The target is a DUF4864 domain-containing protein from Hyphomicrobiales.

Target sequence: MMMSMRIGVALFLTAGLLAAPAMAQQDVKTEVAGLAKDVIEQQIAAFLNDDATTAYSFASPEIKSVFPNAERFFEMVKKSYGPVYRPGNYAFGRHQVSPDGTVAYQEVLISAPDGKDWAVYYELKRQRDGQFAINGVRIKRETNSQGI

Starting minibinder sequence: MSDEFTEKELFYIAKQNFKGYLSGGFPFDDPSKEEIKEKIEEYKEEFKEMIKQNVDVDKLFDKVLDEIIEEYEEEKEELNQ

Folding the sequences together gives this model.
């Protein structure tokens, strides 16, 4: 694919091609980060309401192929991902977006009700309908954490 | 009905969490094979504590390692084409 002549200030192409209308890279990253946070917030809210169907609706097709129904998925979360099942307080940390805008990575910092601190790392993938789905979650216990 | 995770479920959980461990939670430079092997040994204890089920983590992570190394080699072959 020929690179757009309008990708900033250093244009070397003179073929008379118009730059394709596209969001600036920073606008794409900001939009994708916002969409990823919204999905995570909605899934956490579903966990807090014990709404297995809604929580499962945010899982990617890959997760659904392994955990074939909402009840099995929900049991996995309760058993192995307790900090996201019942967070006390949480805040969004660092994020990253793939260059093509199809994968989002989001850190979530959780203060669990029992006083333990966690970092939770989400991977979200854009689906064919344009919505992001949660495709991977890693929890990490923080010792000596810096203040949640 | 069993409350324990199946082998398929354990493999998925182990592989996804380990891939997150490799990246430090975010995409970083691709690890070497040596880094992958070293990091998987570090991660086994964290997984054992997280999963809350009796699991032969050595056997499980041998399978995870084999798959991740195979994926790594396939990606390198594609880049060299």
């Amino acid at each position: 694919m020929m690179m757009s002549m309008r990708i900033g200030v250093a244009l070397f192409l003179t073929a008379g091609l118009l730059a394709a209308p596209a969001m600036a890279q920073q606008d794409v990253k900001t939009e994708v980060a916002g969409l990823a946070k919204d999905v995570i917030e909605q899934q956490i809210a579903a966990f807090l309401n014990d709404d297995a169907t809604t929580a499962y609706s945010f899982a990617s097709p890959e997760i659904k192929s392994v955990f074939p129904n909402a009840e099995r998925f929900f049991e996995m979360v309760k058993k192995s991902y307790g900090p996201v099942y019942r967070p006390g307080n949480y805040a969004f940390g660092r994020h990253q977006v793939s260059p093509d805008g199809t994968v989002a990575y989001q850190e979530v910092l959780i203060s669990a009700p029992d006083g333990k601190d966690w970092a939770v790392y989400y991977e979200l993938k854009r689906q064919r309908d344009g919505q992001f789905a949660i495709n991977g979650v890693r929890i990490k216990r923080e010792t000596n954490s810096q203040g949640i | 009905m069993s409350d324990e995770f199946t082998e398929k479920e354990l493999f998925y959980i182990a592989k996804q969490n380990f891939k997150g461990y490799l990246s430090g939670g975010f995409p970083f430079d691709d690890p070497s094979k040596e880094e992958i092997k070293e990091k998987i040994e570090e991660y086994k204890e964290e997984f054992k504590e997280m999963i809350k089920q009796n699991v032969d983590v050595d056997k499980l992570f041998d399978k995870v390692l084999d798959e991740i190394i195979e994926e790594y080699e396939e990606e390198k072959e594609e880049l060299n084409q």

All structures and outcomes described here are computed predictions, and none has been measured in an experiment.

Y21V+G25Y+F26W+Q53F is predicted to bind far worse than the starting sequence, which remains the template, the best design so far. Binder F26 rests against target R94, whereas W26 finds no lasting partner, and the new Y25 and F53 only graze target K140 and K79. Binder Y12 also loses its hydrogen bond to the backbone of target N135. The added aromatic bulk seems to gain little, though no single mutation can be blamed.

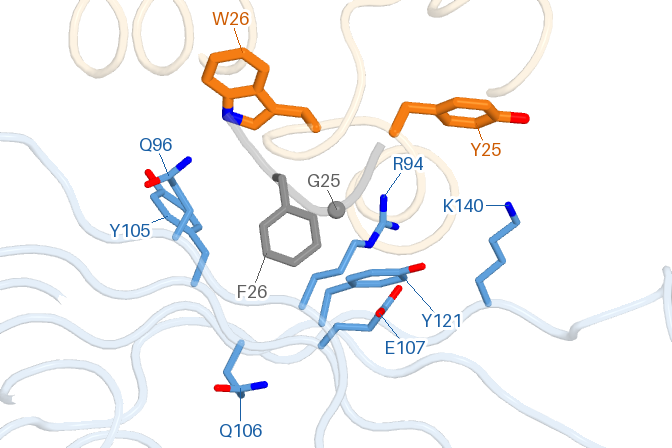
F26W and G25Y near target R94, Y121 and K140, with old side chains in gray, new ones in orange and target residues in blue. Dashes in these pictures mark polar contacts in a single prediction; the text follows the consensus of the predictions, so the two can differ.

With D3E+G25K, predicted binding is reduced. The backbone hydrogen bond from binder D3 to target K79 disappears, and E3 merely brushes target R72. The new K25 brings a positive charge to the edge of target R94, which may be unfavorable. Neither mutation is kept.

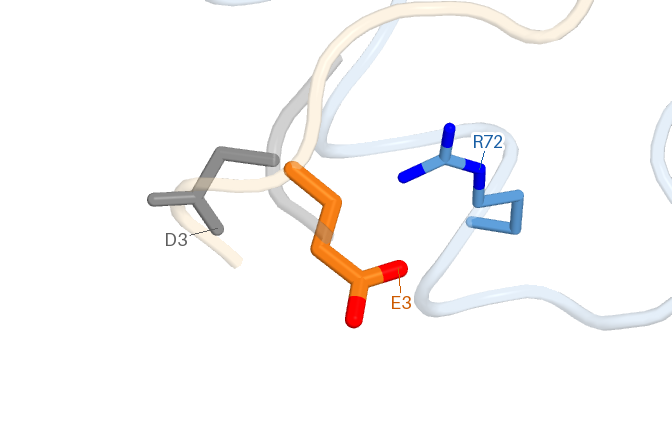
D3E shown with target R72.

P27M+E46Y is predicted to be neutral, so the template stays. Binder P27 lies against target Q96 and Y105; methionine keeps Y105 and reaches target R138, while binder F28 takes over the Q96 contact. In helix 2, position 46 exchanges marginal contacts with target I139 and K140 for an equally faint one with W118. Packing appears to be redistributed without a net gain.

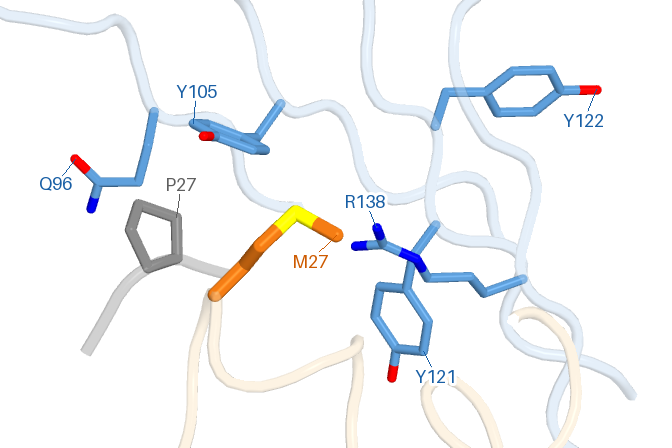
P27M among target Q96, Y105 and R138.

Y12W+M50I leaves predicted binding essentially unchanged and is not carried forward. In helix 1, binder Y12 sits on the hydrophobic patch of target I63, V66 and F67. Tryptophan extends this to target M76 and Y81 but gives up the hydrogen bond to the N135 backbone, while I50 loses the methionine's contact with target I139. The gains and losses may cancel.

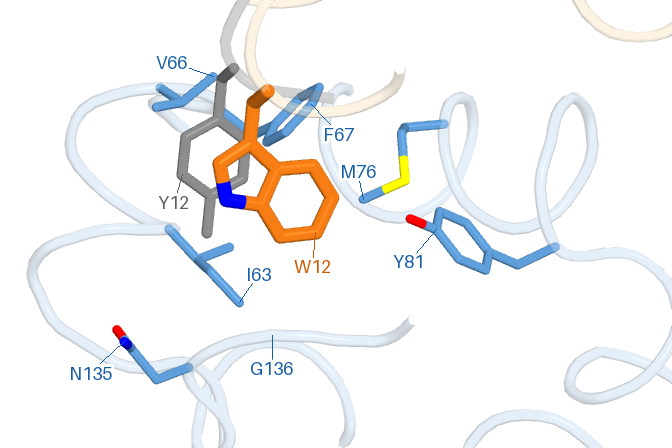
Y12W with target I63, V66, F67, M76, Y81 and N135.

L79F is predicted to bind better and becomes the template. The leucine, near the end of helix 3, has no persistent contact with the target. Phenylalanine lies across target Q96, V97, S98 and P99, where a strand runs into a loop. Its broad, flat ring probably anchors this end of the helix, enough to outweigh binder E75 coming close to the like-charged target E123.

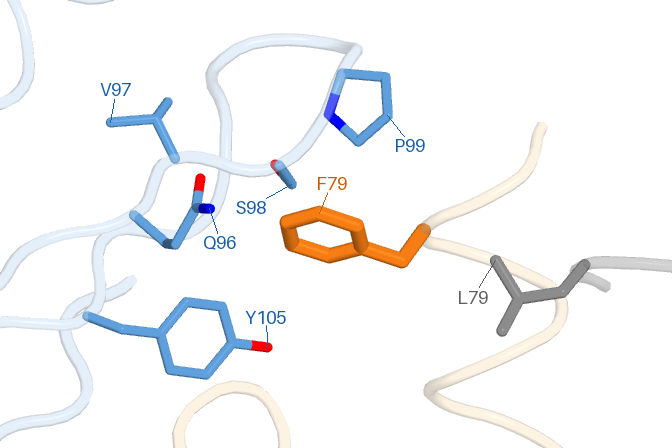
L79F beside target Q96, V97, S98 and P99, with the old binder superimposed on the new pose.

The predicted effect of Q16N+N17E+M50I+E78L is positive, and all four mutations join F79 in the template. Binder E78 only skims target P99, whereas leucine settles against target S98 and V103, extending the nonpolar surface beside F79. In helix 1, positions 16 and 17 give up hydrogen bonds to target R138 and Y81, and in helix 2, I50 has no stable partner. New hydrogen bonds link the binder's F26 backbone to target R138 and binder E75 to target Y105. L78 is a plausible contributor, but this design does not isolate it.

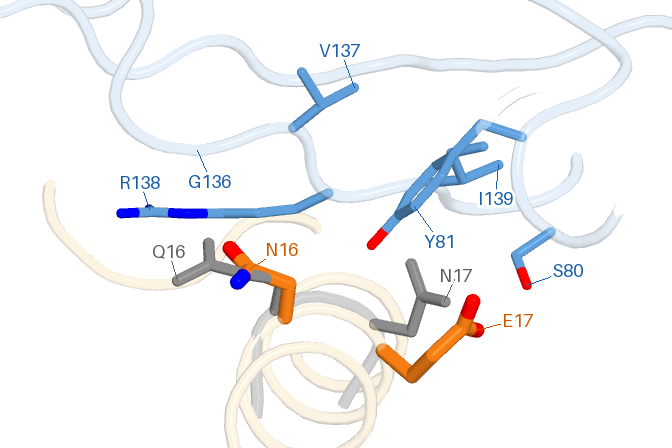
Q16N and N17E with target S80, Y81 and R138.

S23I+F79L is predicted to destabilize the complex strongly and is discarded. Leucine at binder position 79 still reaches target Q96, S98 and Y105, but misses V97 and P99, which the ring covers. I23 makes only a glancing contact with target R138, and binder E75 loses its hydrogen bond to target Y105. The result fits the earlier preference for phenylalanine, although S23I may share the cost.

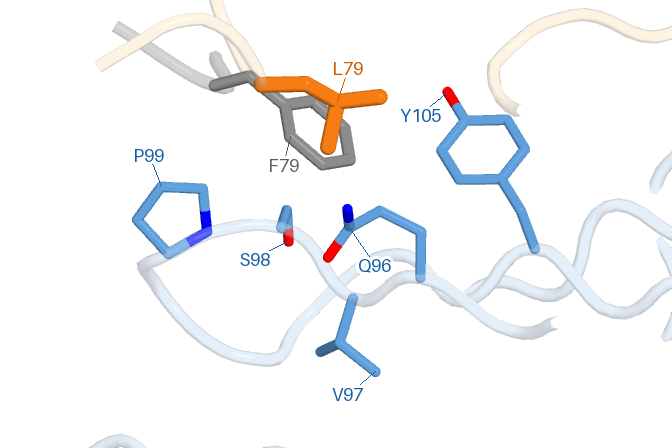
F79L with the target's Q96 to P99 stretch and Y105.

G24T is predicted to be deleterious, and the template keeps its glycine. Threonine preserves the backbone hydrogen bond to target R138 and adds contact with target Y121. Further along the same binder loop, however, F28 leaves target Q106 and E107 and picks up H95. A branched side chain may restrict a loop shape that glycine allows, displacing the ring.

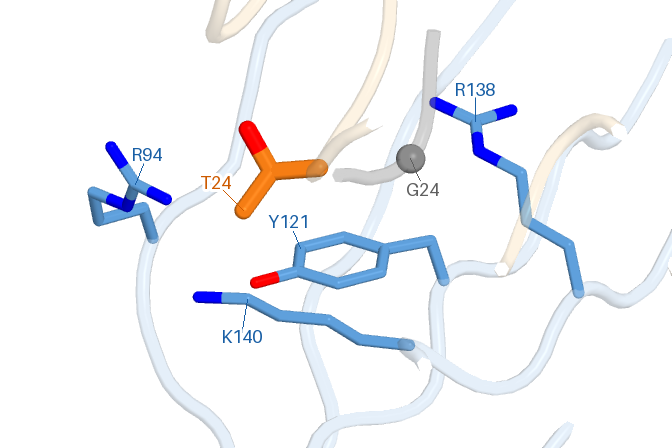
G24T near target Y121, R138 and K140.

D29T+E67K is predicted to stabilize the complex and becomes the new template. Neither position, in the loop or in helix 3, holds a contact with the target before or after. Elsewhere, target R138 trades hydrogen bonds with the binder's G24 and F26 backbone for one with N16, and the backbone of binder Y21 bonds to target K140. The binder is now less negative, but the contacts do not explain the gain directly.

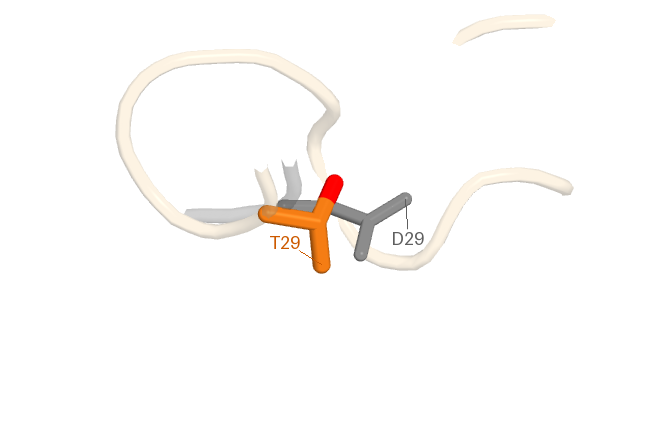
D29T, with no target residue near enough to be drawn.

F28N sharply reduces predicted binding and is rejected. In the template, this loop phenylalanine spreads over the target's strands, touching R94, Y105, Q106, E107 and Y121. Asparagine replaces all of that with a hydrogen bond to target Q96, and binder Y21 and S23 lose their bonds to target K140. Binder F26 moves onto target R94 and Y121 without rescuing the design. As a lone mutation, this suggests that position 28 needs a large nonpolar face.

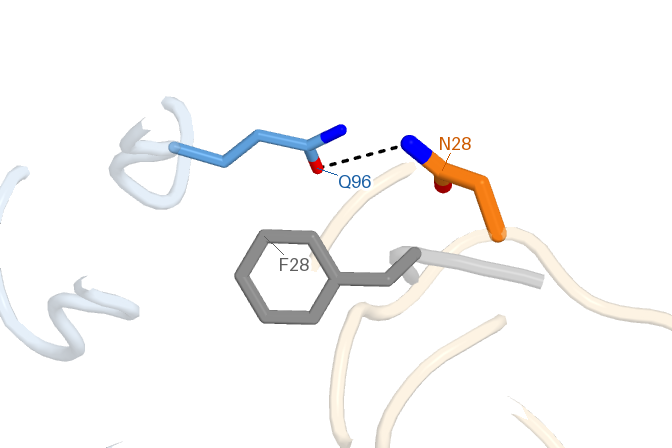
F28N and target Q96, with the old binder overlaid on the new pose.

L78E+F79L is predicted to bind much worse than the template. Restoring both starting residues releases the end of helix 3: E78 no longer contacts target S98 and V103, and L79 leaves the target's Q96 to P99 stretch and Y105. The binder shifts, and its K15 and E17 lose salt bridges to target E62 and R141. The L78 and F79 pair, which is retained, appears to help position the whole binder.

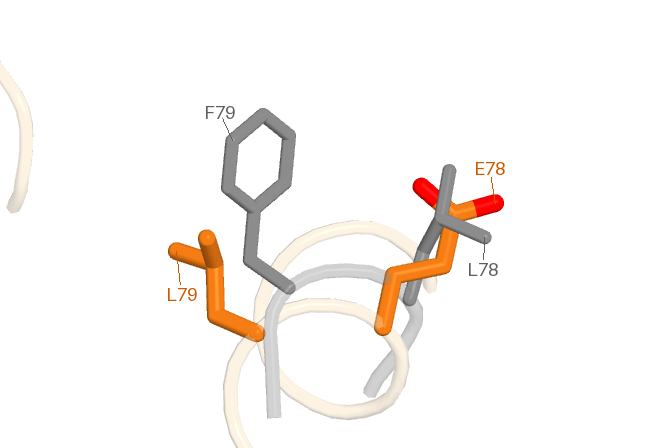
F79L and L78E, with the old binder laid over the new pose and no target residue close enough to show.

For N16K+I51E+L78E+F79E, the predicted effect is strongly negative. Binder K16 forms salt bridges with target E62 and E123 in place of the asparagine's hydrogen bond to R138. However, E51 loses the isoleucine's contact with target I148, the glutamates at 78 and 79 both disengage, and the binder changes position. The new charge pairs apparently cannot make up for the lost nonpolar packing, and the template stands.

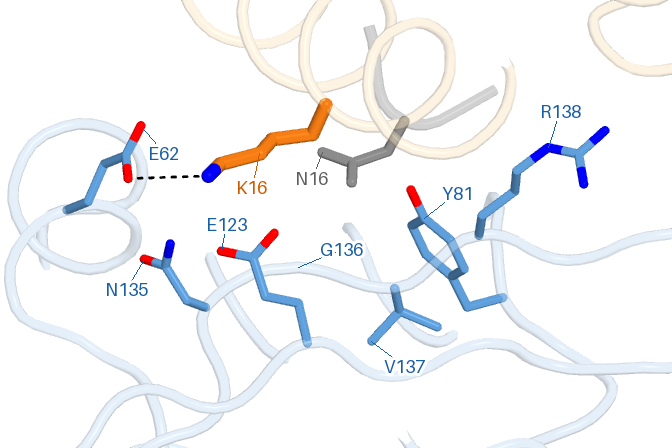
N16K among target E62, E123 and R138.

S2E+F79E is predicted to be highly deleterious and is dropped. Binder position 2 keeps its backbone hydrogen bond to target R72, an interaction open to either residue. E79 loses every contact the phenylalanine makes, the pose moves, and binder N16 parts from target R138. F79E is the likelier cause, since a carboxylate prefers water and cannot offer the surface of a ring.

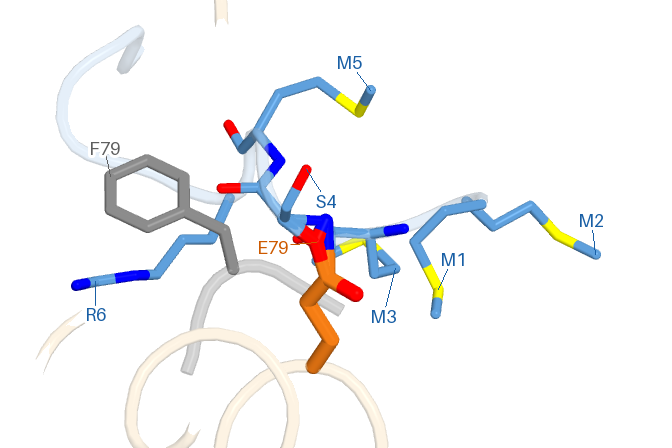
F79E with target residues M1 to R6, the old binder superimposed on the new pose.

Predicted binding is greatly reduced by E17F+I50A+I51S+L78E, and none of these is kept. Binder F17 cannot form the glutamate's salt bridge to target R141. The smaller A50 and S51 let go of I148, the target's last residue, and a backbone hydrogen bond to it is lost too. E78 gives up target S98 and V103 for a light touch on P99. With several regions disturbed together, their shares of the loss cannot be separated.

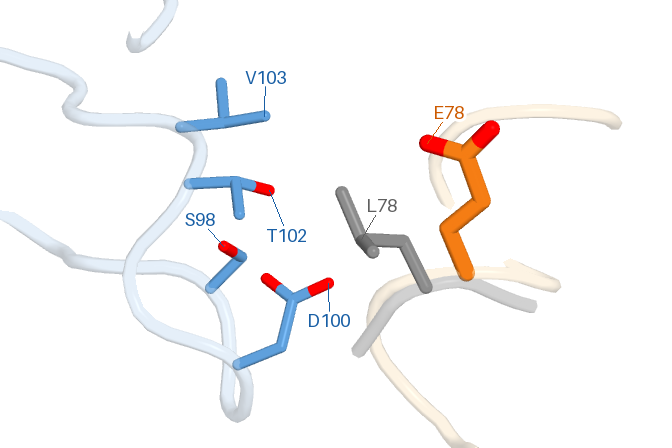
L78E near target S98, D100, T102 and V103.

Y12L+G24V is predicted to destabilize the complex severely, leaving the template as it is. Binder L12 still covers target I63, V66 and F67 but has no hydroxyl for the N135 backbone. V24 hardly reaches target R138, the binder shifts, and its K8 loses a hydrogen bond to the backbone of target S65. Valine is branched like the threonine tried at 24, so either loop strain or the missing hydroxyl could be responsible.

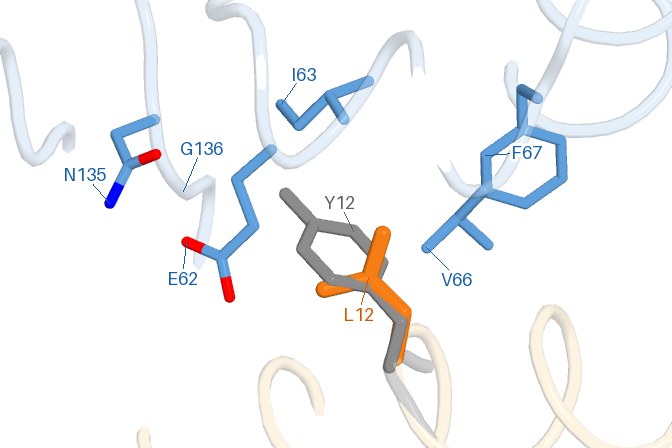
Y12L with target I63, V66, F67 and N135.

K8R+K15E+G24Y+F28Q is predicted to bind far worse and is set aside. Binder R8 keeps the lysine's contacts and adds a hydrogen bond to target S65, while Y24 bonds to target K140. Against that, the charge reversal at 15 removes the salt bridge to target E62, Q28 retains almost no contact with the target's strands, and the pose changes. Given F28N, losing the ring probably accounts for part of the decline.

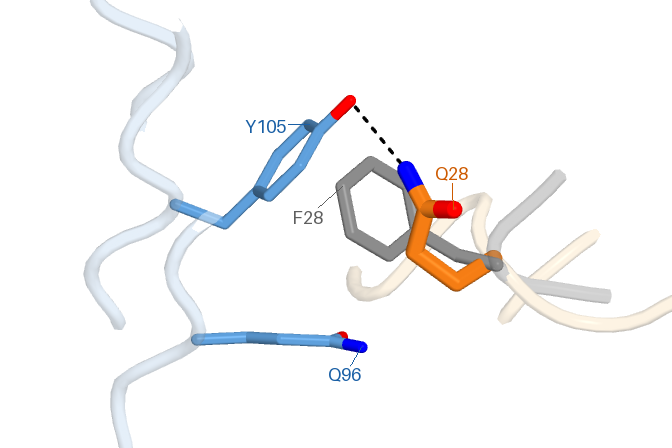
F28Q beside target Q96 and Y105, with the old binder overlaid on the new pose.

E9K+K52Y has a large negative predicted effect and is not adopted. In helix 1, binder E9 forms a salt bridge with target R72 and leans on V66 and F67; lysine keeps only F67 and may be repelled by the arginine. Nearby, binder E4 loses its hold on target R72, and binder F5 leaves target M76 and K79. Y52 also forfeits the lysine's contacts with target G147 and I148, so both sites may contribute.

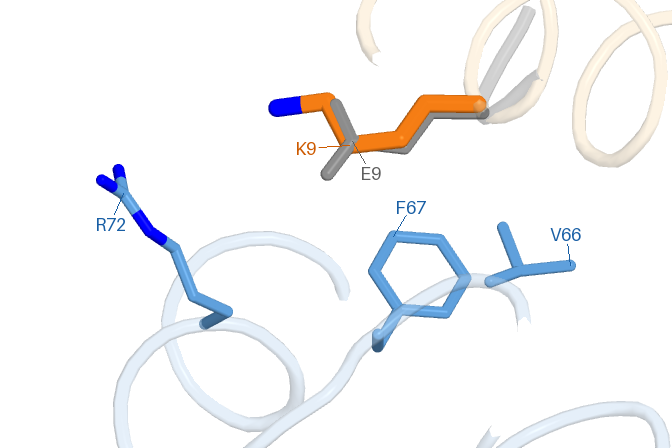
E9K with target V66, F67 and R72.

F28D+E75K is predicted to be strongly deleterious, and the template is unchanged. Binder D28 gains a salt bridge to target R94 but gives up the ring's broad packing. K75 removes the like-charge pairing with target E123, yet loses the hydrogen bond to target Y105, and binder F79 slips off target Q96. Better charge matching seems a poor substitute for these contacts.

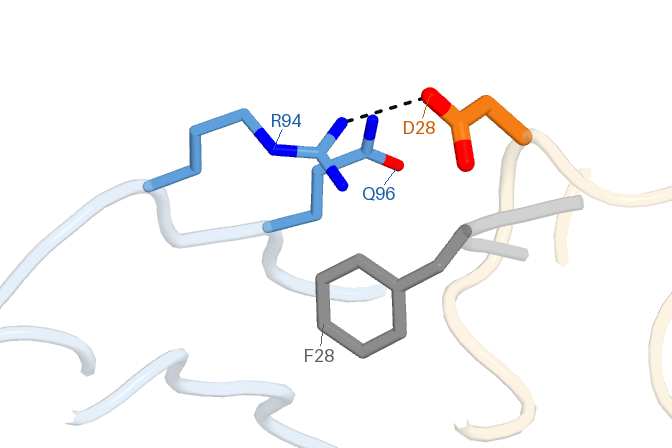
F28D near target R94 and Q96, with the old binder laid over the new pose.

With F5M, predicted binding is about the same, and the template keeps F5. This phenylalanine near the binder's N-terminus lies against target M76 and K79, whereas methionine only grazes target R72. Binder K8 also loses contact with target V66, and binder K15 its salt bridge to target E62. These interactions appear dispensable here, as the contacts alone would suggest a loss.

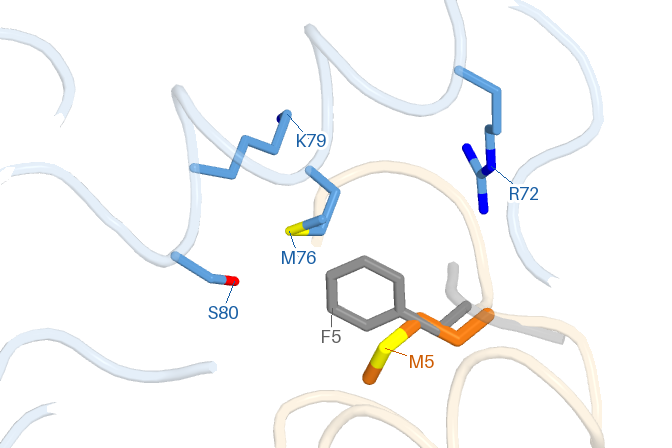
F5M with target R72, M76, K79 and S80.

The best design overall carries Q16N+N17E+D29T+M50I+E67K+E78L+L79F. It is predicted to bind far better than the starting sequence, and its interface is modelled with confidence.

Final sequence: MSDEFTEKELFYIAKNEFKGYLSGGFPFTDPSKEEIKEKIEEYKEEFKEIIKQNVDVDKLFDKVLDKIIEEYEEEKELFNQ

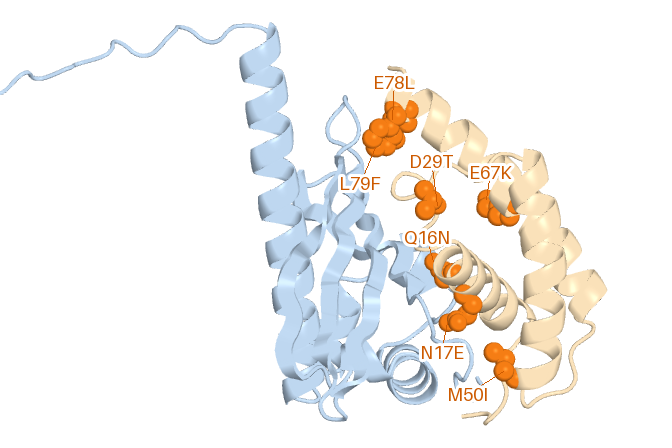
The whole final complex, with the target in pale blue, the binder in pale orange and side chains that differ from the start as orange spheres.

The predictions favor a binder with aromatic anchors at positions 28 and 79, each supported by a single mutation. F28 covers the target's strands around R94, Y105 and Y121, and F79 lies along target Q96 to P99. Beside it, a nonpolar L78 suits target S98 and V103, although it is only ever changed together with other positions.

Combined mutations also point, less firmly, to helix 1: a large aromatic at 12 for target I63, V66 and F67, and acidic residues at 9 and 17 facing target R72 and R141. Binder residues 50 to 52 hold the target's tail through nonpolar packing and backbone hydrogen bonds. Positions 5 and 27 appear to tolerate methionine, and changes away from the interface can help, as D29T+E67K does.

The predictions disfavor polar or charged replacements at 28, 78 and 79, shrinking F79 to leucine, and replacing the glycine at 24. In no design does a new salt bridge or hydrogen bond restore the predicted binding lost when either aromatic anchor is removed.